User: The target is a lytic transglycosylase domain-containing protein from Burkholderiales, or possibly one domain of it, and the design is a minibinder.

Target sequence: MDATTFLALAATCAPLVHATTAQAIAITESSLNPLAIGVAADSLKRQPNNLPEALTTVAVLRVQRRDFSLGLGQINARNLSRLNLSVADAFDPCKNLGGMQAVLSECYARAPGRPDSQRALREALSCYYSGNFTTGFRHGYVARVTQHARRLERAPP

Starting binder: EKKKEEEKKKKEEAKEYMKLIKEALKNLSGSDADKVLKEILKNIKDTDFGPDDKKEIVSFVKSLKESASGKNSALVKKYKKSD

Computed backbone of the complex, before any changes:
């Protein structure tokens, strides 16, 4: 999906997350592909081209008991139930962004850094990536998201 | 004329999806294949296929389920995976 469409959706569907931060996460996670499927320690030979393919691919991954993540924010399938999202909802751009916001907000509330600080945001990004406040730094995830955010802020109007 | 081209494209899309279903099942046990086919039937309402295409896909999936449960699923019985 294009950046303009994404930013409009982020403003509506994830209003608690700065649009630049939301876009940097989604670029890092899915390259702004609302149908993206990520499989742990592997990759699909081909990403789905439409919703029927995406749903069928997920059905196969489930019976194979694979660890996989879905959509713009790469929401892990293990989190769908507690976020009140169906598999189809995870491929809906707006509902996925809502889930991304929910997970990031949970992480931000738990961050050891000072509230409303850039340190707390970077810790929340590590937590979004891995569930802990260190692995996202060590694996370079926080740096990748931060680099995309800086690039987006420097883009001409 | 254009109506015929669109109908051919829609039929081709349904055929492509049914081919994808067969490919997705290739390396699954009969039990796992049946679970996937059941899930496809549950999800068909959430697709943007036309009504005739949905009917064709449902018929195809049901025929795959009958073939799997009637012949191959009954031949393989697995209680455990030791040894």
């Amino acid at each position: 999906m294009d950046a303009t469409t994404f930013l409009a959706l982020a403003a509506t569907c994830a209003p608690l997350v700065h649009a630049t931060t939301a876009q940097a996460i989604a670029i890092t996670e899915s390259s702004l592909n609302p149908l993206a499927i990520g499989v742990a320690a592997d990759s699909l030979k081909r990403q789905p081209n439409n919703l029927p393919e995406a749903l069928t691919t997920v059905a196969v991954l489930r019976v194979q008991r694979r660890d996989f993540s879905l959509g713009l924010g790469q929401i892990n399938a293990r989190n769908l139930s507690r976020l009140n999202l169906s598999v189809a909802d995870a491929f809906d751009p707006c509902k996925n962004l809502g889930g991304m916001q929910a997970v990031l907000s949970e992480c931000y509330a738990r961050a050891p850094g000072r509230p409303d600080s850039q340190r707390a945001l970077r810790e929340a990004l590590s937590c979004y990536y891995s569930g802990n406040f260190t692995t996202g730094f060590r694996h370079g995830y926080v740096a990748r998201v931060t680099q995309h955010a800086r690039r987006l802020e420097r883009a001409p109007p | 004329e254009k109506k015929k081209e669109e109908e051919k494209k829609k039929k081709e899309e349904a055929k492509e999806y049914m081919k994808l279903i067969k490919e997705a099942l290739k390396n699954l046990s009969g039990s796992d294949a049946d679970k996937v086919l059941k899930e496809i039937l549950k999800n068909i309402k959430d697709t943007d296929f036309g009504p005739d295409d949905k009917k064709e896909i449902v018929s195809f999936v049901k025929s795959l389920k009958e073939s799997a449960s009637g012949k191959n699923s009954a031949l393989v019985k697995k209680y455990k995976k030791s040894d």

Where is the site?

Model: It is mostly a helical stretch of the target, from Pro52 to Gln64. Pro52, Leu55, Ala59, Val60 and Val63 offer nonpolar surface, interspersed with the polar Glu53, Thr56 and Gln64. The binder meets it with its first two helices and adjoining loops. Every structure described here, and every gain, loss or tie, is a computational estimate rather than a measurement.

User: Each variant is compared with the template, meaning the best design so far, and every swap is in the binder. Is binding better after p.Phe49Lys, or not?

Model: Not. It's predicted to be far worse. Phe49, in a binder loop, rests against the target's Pro52, whereas lysine meets target Leu51 in a shifted pose. The contacts of binder Leu28 with Gln64 and binder Thr47 with Pro52 also disappear. Aromatic rings stack well against proline, and a flexible, charged chain is probably a poor substitute.

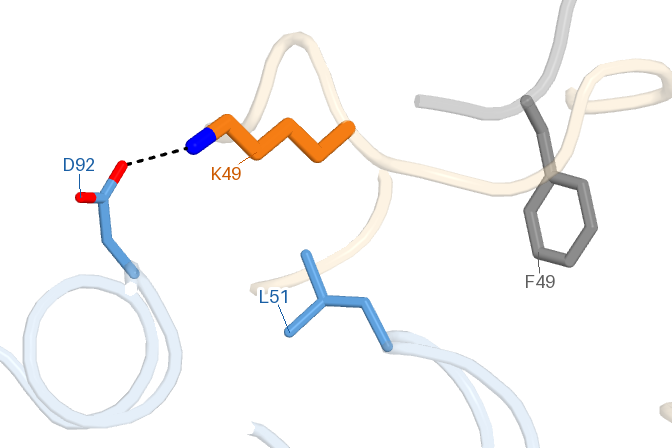
Close-up of p.Phe49Lys near target Leu51 and Asp92, with the old side chain gray, the new one orange and the target's residues blue. Dashes in these pictures mark polar contacts in a single prediction; only those that persist from model to model count as bonds in the text.

User: Following p.Tyr17Pro, how does the binder compare with the template?

Model: It is expected to bind much worse. Tyr17, in the binder's first helix, lies against target Pro52 and hydrogen-bonds to Thr56. With proline, no reliable placement emerges. Proline cannot supply that hydrogen bond, and it may also distort the helix because it lacks a backbone NH.

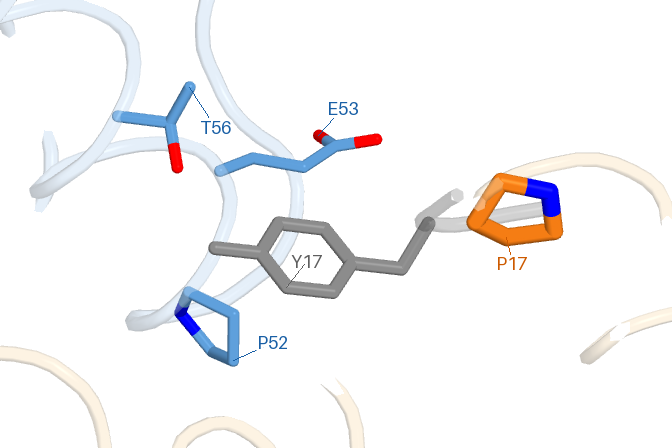
Close-up of p.Tyr17Pro with target Pro52, Glu53 and Thr56.

User: Could you describe how the p.Thr47Ser variant fares?

Model: It fares better in the prediction and becomes the template. Thr47, in a binder loop, sits against target Pro52, while serine only grazes it. The swap keeps a hydroxyl and removes a methyl group, which might ease the loop's fit, but the reduced contact does not itself explain the gain.

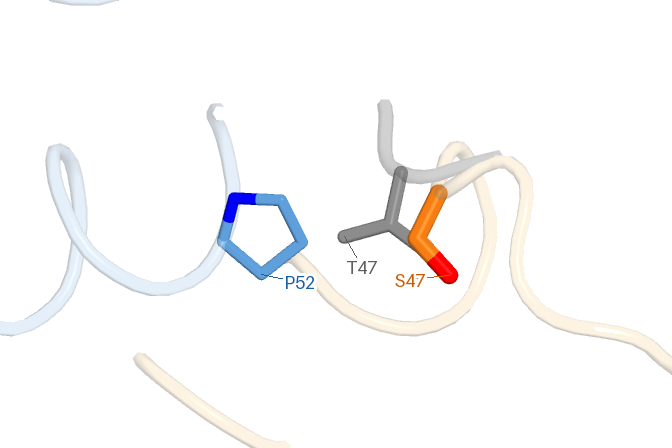
Close-up of p.Thr47Ser beside target Pro52.

User: With Ser47 carried forward, is binding better after p.Tyr17Leu?

Model: No, computed binding is far worse. In this template, Tyr17 touches target Pro52 and Glu53 and hydrogen-bonds to Thr56. Leucine instead meets Ala59 and Val63, farther along the target helix, with the binder docked differently. Leucine suits helices, so this suggests that the position needs tyrosine's ring, its hydroxyl or both.

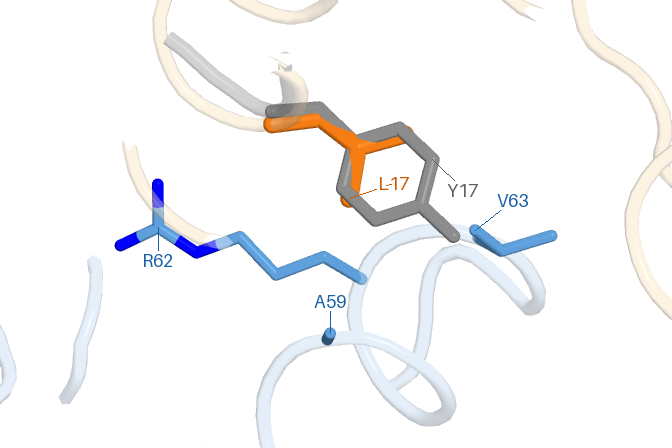
Close-up of p.Tyr17Leu with target Ala59, Arg62 and Val63.

User: How does the binder compare following p.Leu20Phe?

Model: It is predicted to bind far worse than the template. Leu20, about a helical turn from Tyr17, nestles against target Glu53 and Thr56. The phenylalanine variant has no dependable pose. The larger, stiffer ring may be hard to accommodate in this particular sequence, though there are no trustworthy new contacts to show why.

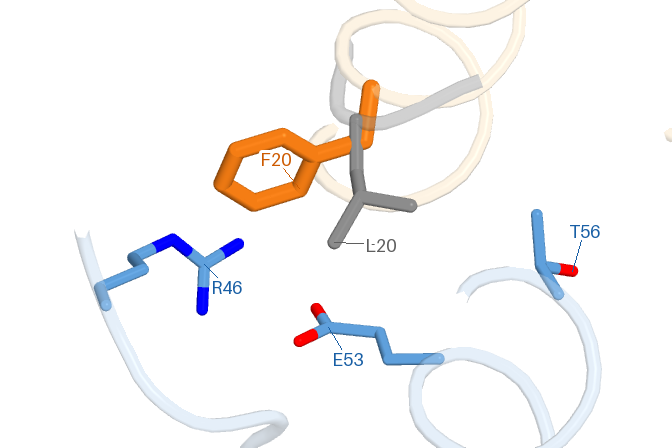
Close-up of p.Leu20Phe with target Arg46, Glu53 and Thr56.

User: How does the p.Asp32Glu variant fare?

Model: About equally, by the computed estimate, so the template keeps Asp32. This residue in the binder's second helix touches target Val63, and glutamate does the same. The swap preserves the negative charge and adds one methylene, a length difference that the position seems to tolerate.

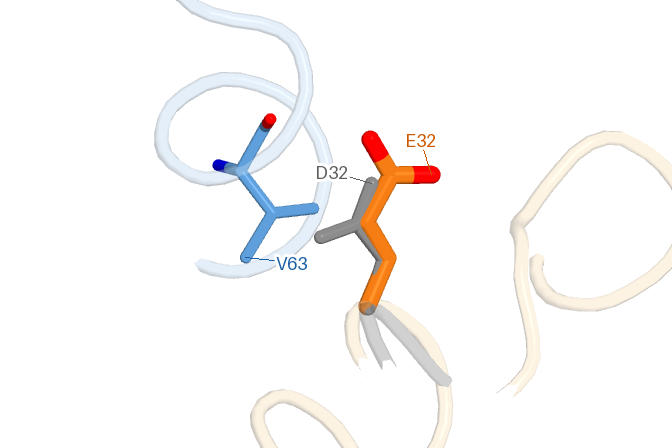
Close-up of p.Asp32Glu beside target Val63.

User: Is binding better after p.Tyr17Leu/p.Glu39Asp, or not?

Model: Not. The prediction is much worse. The binder docks differently, and Leu17 again trades tyrosine's contacts with target Pro52, Glu53 and Thr56 for Ala59 and Val63. In the second helix, Glu39 lies against target Ala59, whereas the shorter aspartate just brushes Val60. Leu17 alone already brings a large predicted loss, so Asp39 offers no rescue, and its own effect is unclear.

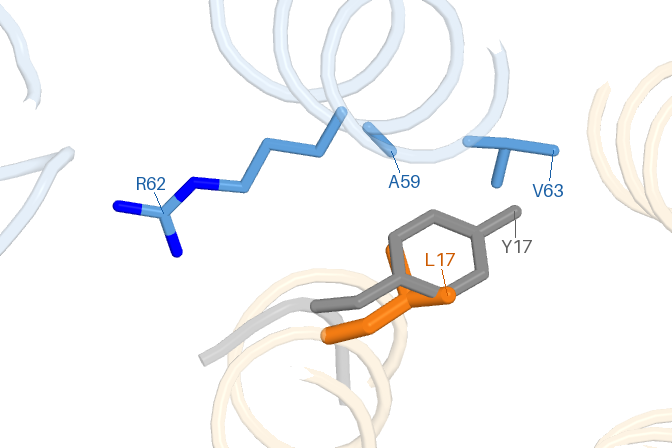
Close-up of p.Tyr17Leu in the double variant, with target Ala59, Arg62 and Val63.

User: Following p.Asp48Asn, how does binding compare with the template's?

Model: It is modelled as far weaker. Asp48, in the binder loop between Ser47 and Phe49, has no consistent contact with the target, yet the asparagine variant cannot be placed with confidence. Contacts do not explain this. The negative charge might help shape the loop that presents Phe49.

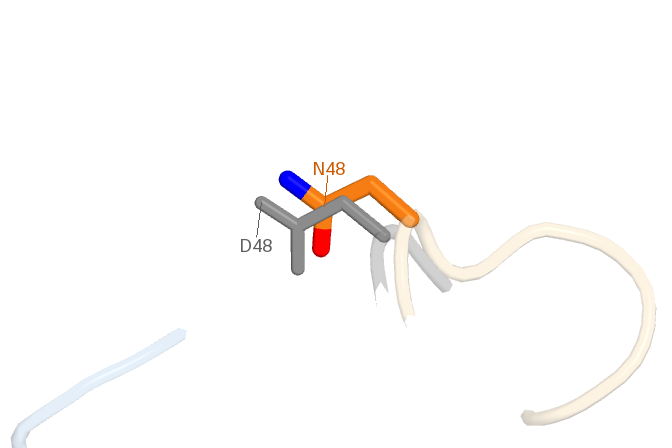
Close-up of p.Asp48Asn, with no target residue near enough to be drawn.

User: Could you describe how the p.Leu28Phe variant fares?

Model: It is expected to fare much worse. Leu28, in the loop between the binder's first two helices, fits against target Val60, Val63 and Gln64. Phenylalanine leaves the docking uncertain. Both side chains are hydrophobic, so shape is the likely issue: a branched chain may settle among the valines more easily than a broad, flat ring.

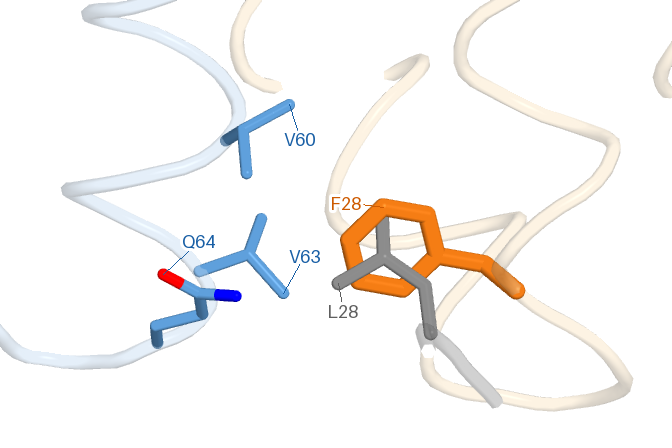
Close-up of p.Leu28Phe with target Val60, Val63 and Gln64.

User: Is binding better after p.Asp32Ile?

Model: No, it's predicted to be far worse. Binder Asp32 touches target Val63, but with isoleucine no credible pose is found, although a nonpolar residue might seem a natural partner for valine. Since glutamate is tolerated, the position may need an acidic or polar group, perhaps to stabilize the early part of the second helix.

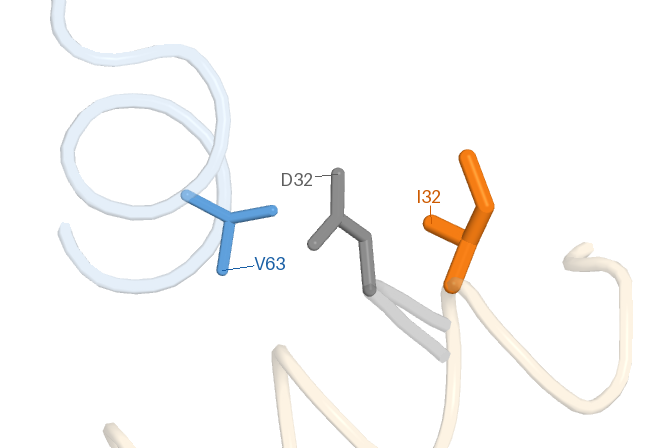
Close-up of p.Asp32Ile beside target Val63.

User: How does the binder compare following p.Ile40Arg?

Model: Its computed binding is much poorer than the template's. Ile40, in the binder's second helix, presses against target Thr56 in the middle of the site. The arginine variant finds no convincing position on the target. A long, charged side chain is probably difficult to fit where a compact hydrophobic one sits.

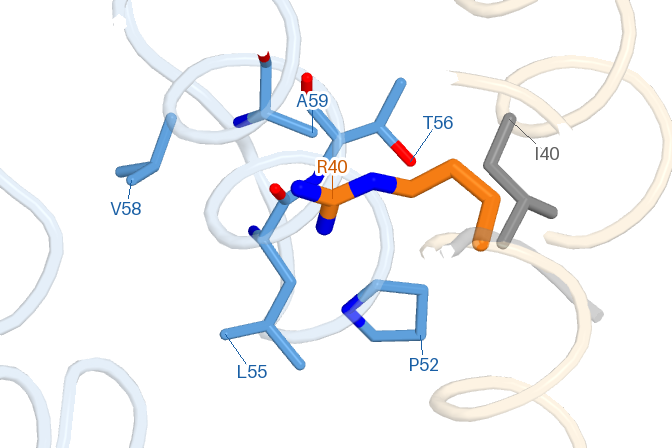
Close-up of p.Ile40Arg with target Pro52, Leu55, Thr56, Val58 and Ala59.

User: And how does the p.Tyr17Arg variant fare?

Model: Far worse, according to the prediction. Binder Tyr17 has its contacts with target Pro52 and Glu53 and its hydrogen bond to Thr56, while arginine yields no reliable pose. Arginine can donate hydrogen bonds and could in principle pair with Glu53, but that apparently cannot replace a rigid ring carrying a well-placed hydroxyl.

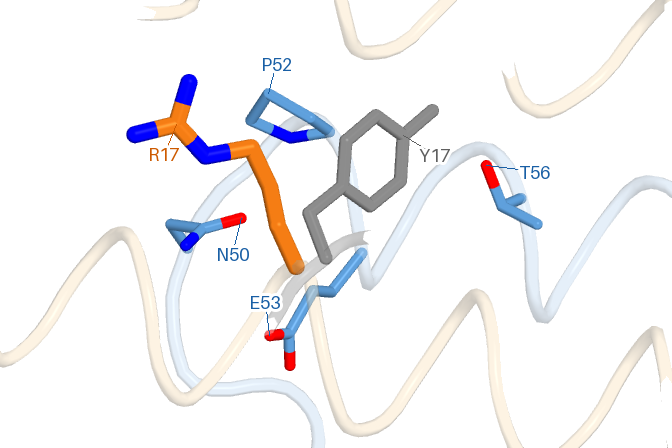
Close-up of p.Tyr17Arg with target Asn50, Pro52, Glu53 and Thr56.

User: Is binding better after p.Phe49Leu, or not?

Model: Not. It's expected to be much worse. Binder Phe49 leans on target Pro52, whereas leucine keeps no lasting target contact and the binder shifts. Together with the lysine result, this suggests that hydrophobicity alone is insufficient and that the ring's reach or flat face matters.

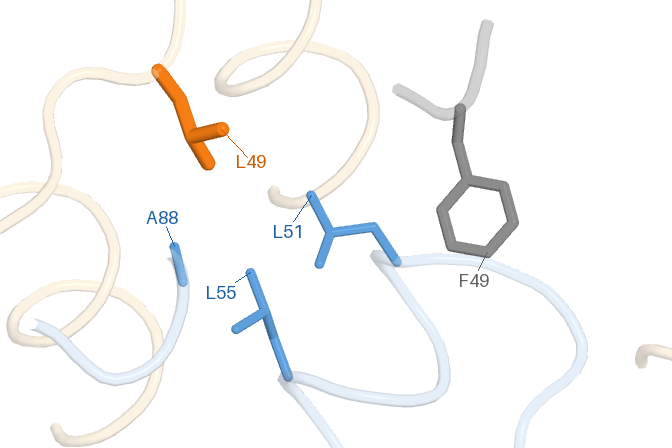
Close-up of p.Phe49Leu with target Leu51, Leu55 and Ala88.

User: Following p.Ile40Leu, how does the binder compare with the template?

Model: It binds far worse in the modelling. Binder Ile40 contacts target Thr56, and with leucine the placement becomes unreliable. The two residues are isomers that differ in where the side chain branches. With arginine also poorly tolerated, the position appears to depend on isoleucine's particular shape, whether for meeting the target or for packing the binder itself.

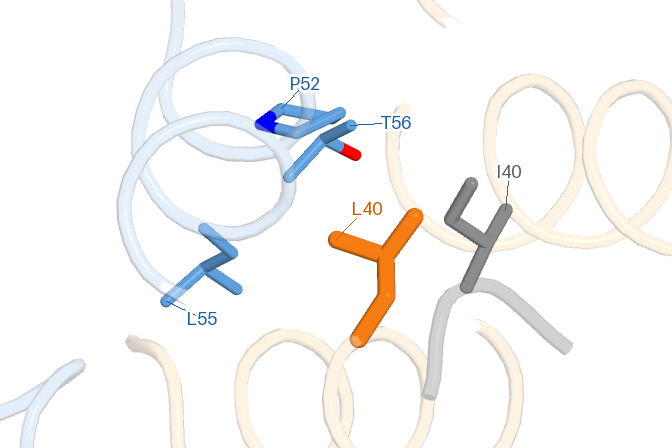
Close-up of p.Ile40Leu with target Pro52, Leu55 and Thr56.

User: Could you describe how the p.Glu1Met/p.Asp48Asn variant fares?

Model: It is predicted to fare much worse. Neither Glu1, at the binder's N-terminus, nor the loop residue Asp48 holds a regular target contact, and the variant has no trustworthy pose. Asn48 alone gives the same outcome, so Met1 does not compensate, and little more can be said about it.

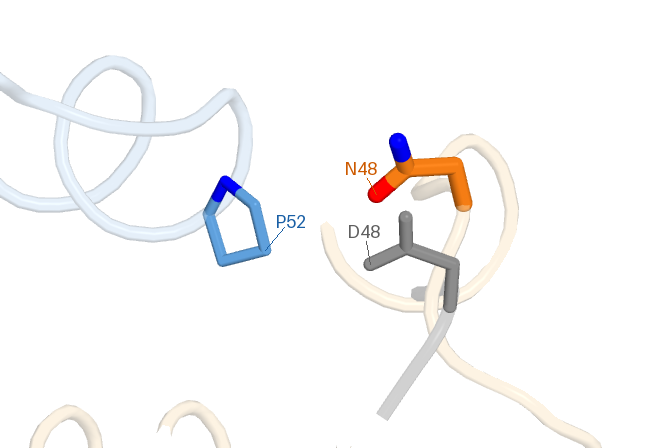
Close-up of p.Asp48Asn in the double variant, with target Pro52.

User: Is binding better after p.Leu20Ala?

Model: No, the computed result is far worse. Binder Leu20 covers target Glu53 and Thr56, while alanine touches Pro52 in a displaced pose. Binder Tyr17 picks up Leu55 but loses Glu53 and its hydrogen bond to Thr56, and binder Leu28 loses Val63. A new salt bridge between binder Glu39 and target Arg62 does not make up the difference. Position 20 probably needs enough bulk to keep the helices aligned.

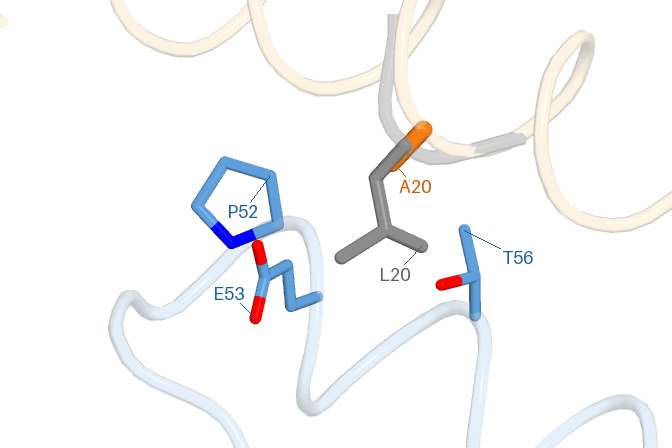
Close-up of p.Leu20Ala with target Pro52, Glu53 and Thr56.

User: Following p.Leu20Phe/p.Asn43Asp, how does the binder compare with the template?

Model: It is predicted to bind better and becomes the new template. Phe20 keeps leucine's contacts with target Glu53 and Thr56 and also reaches Arg46, in a target loop, where an aromatic face can suit arginine's flat, charged end. Asp43, in the binder's second helix, touches target Leu55 just as asparagine does.

Phe20 alone is far worse in the predictions, so Asp43 makes the difference when the ring is present, though its unchanged contact does not reveal how. There is no variant with Asp43 on its own, so whether Phe20 adds to the gain remains open.

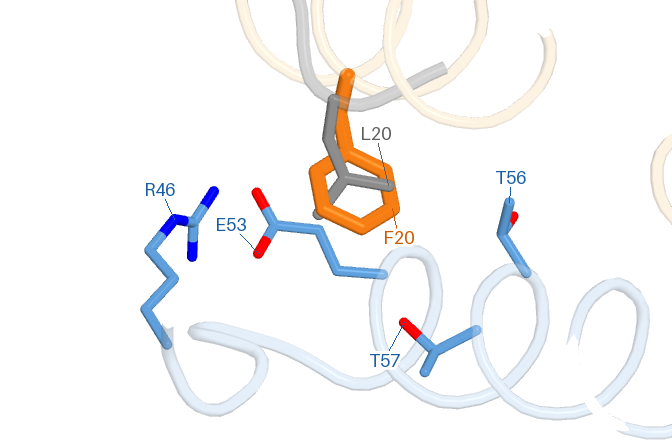
Close-up of p.Leu20Phe in the double variant, with target Arg46, Glu53, Thr56 and Thr57.

User: Which design is best overall?

Model: The one carrying p.Leu20Phe/p.Asn43Asp/p.Thr47Ser. It is predicted to bind far better than the starting design, and its interface is modelled with confidence.

Final binder: EKKKEEEKKKKEEAKEYMKFIKEALKNLSGSDADKVLKEILKDIKDSDFGPDDKKEIVSFVKSLKESASGKNSALVKKYKKSD

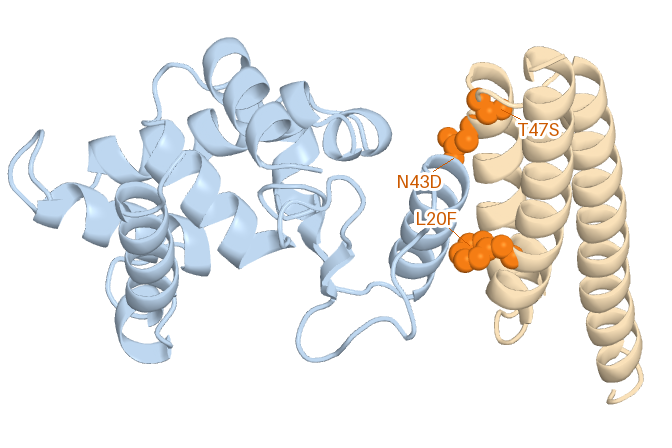
The whole final complex, with the target pale blue, the binder pale orange and the side chains that differ from the start as orange spheres.

User: What does this target want from a binder?

Model: The predictions favor closely fitted side chains along the target helix. At one end, binder Tyr17 and Phe49 set aromatic rings against target Pro52, with Tyr17 also hydrogen-bonding to Thr56. In the middle, they favor Ile40 against Thr56 and a substantial hydrophobic residue at binder position 20: leucine, or better, phenylalanine accompanied by Asp43. At the other end, binder Leu28 fits against Val60, Val63 and Gln64. Binder Lys35, Val36 and Glu39 complete the contact with Ala59, Val60 and Val63, though none is varied alone.

Around these, the predictions favor an acidic residue at binder position 32, serine over threonine at 47, and aspartate at 48 despite its lack of steady target contact. They argue against removing the rings at 17 or 49, shrinking 20 to alanine, using Phe20 without Asp43, or putting arginine at 40 or isoleucine at 32. Even exchanging one hydrophobic side chain for another, as at 28 and 40, can carry a large predicted cost.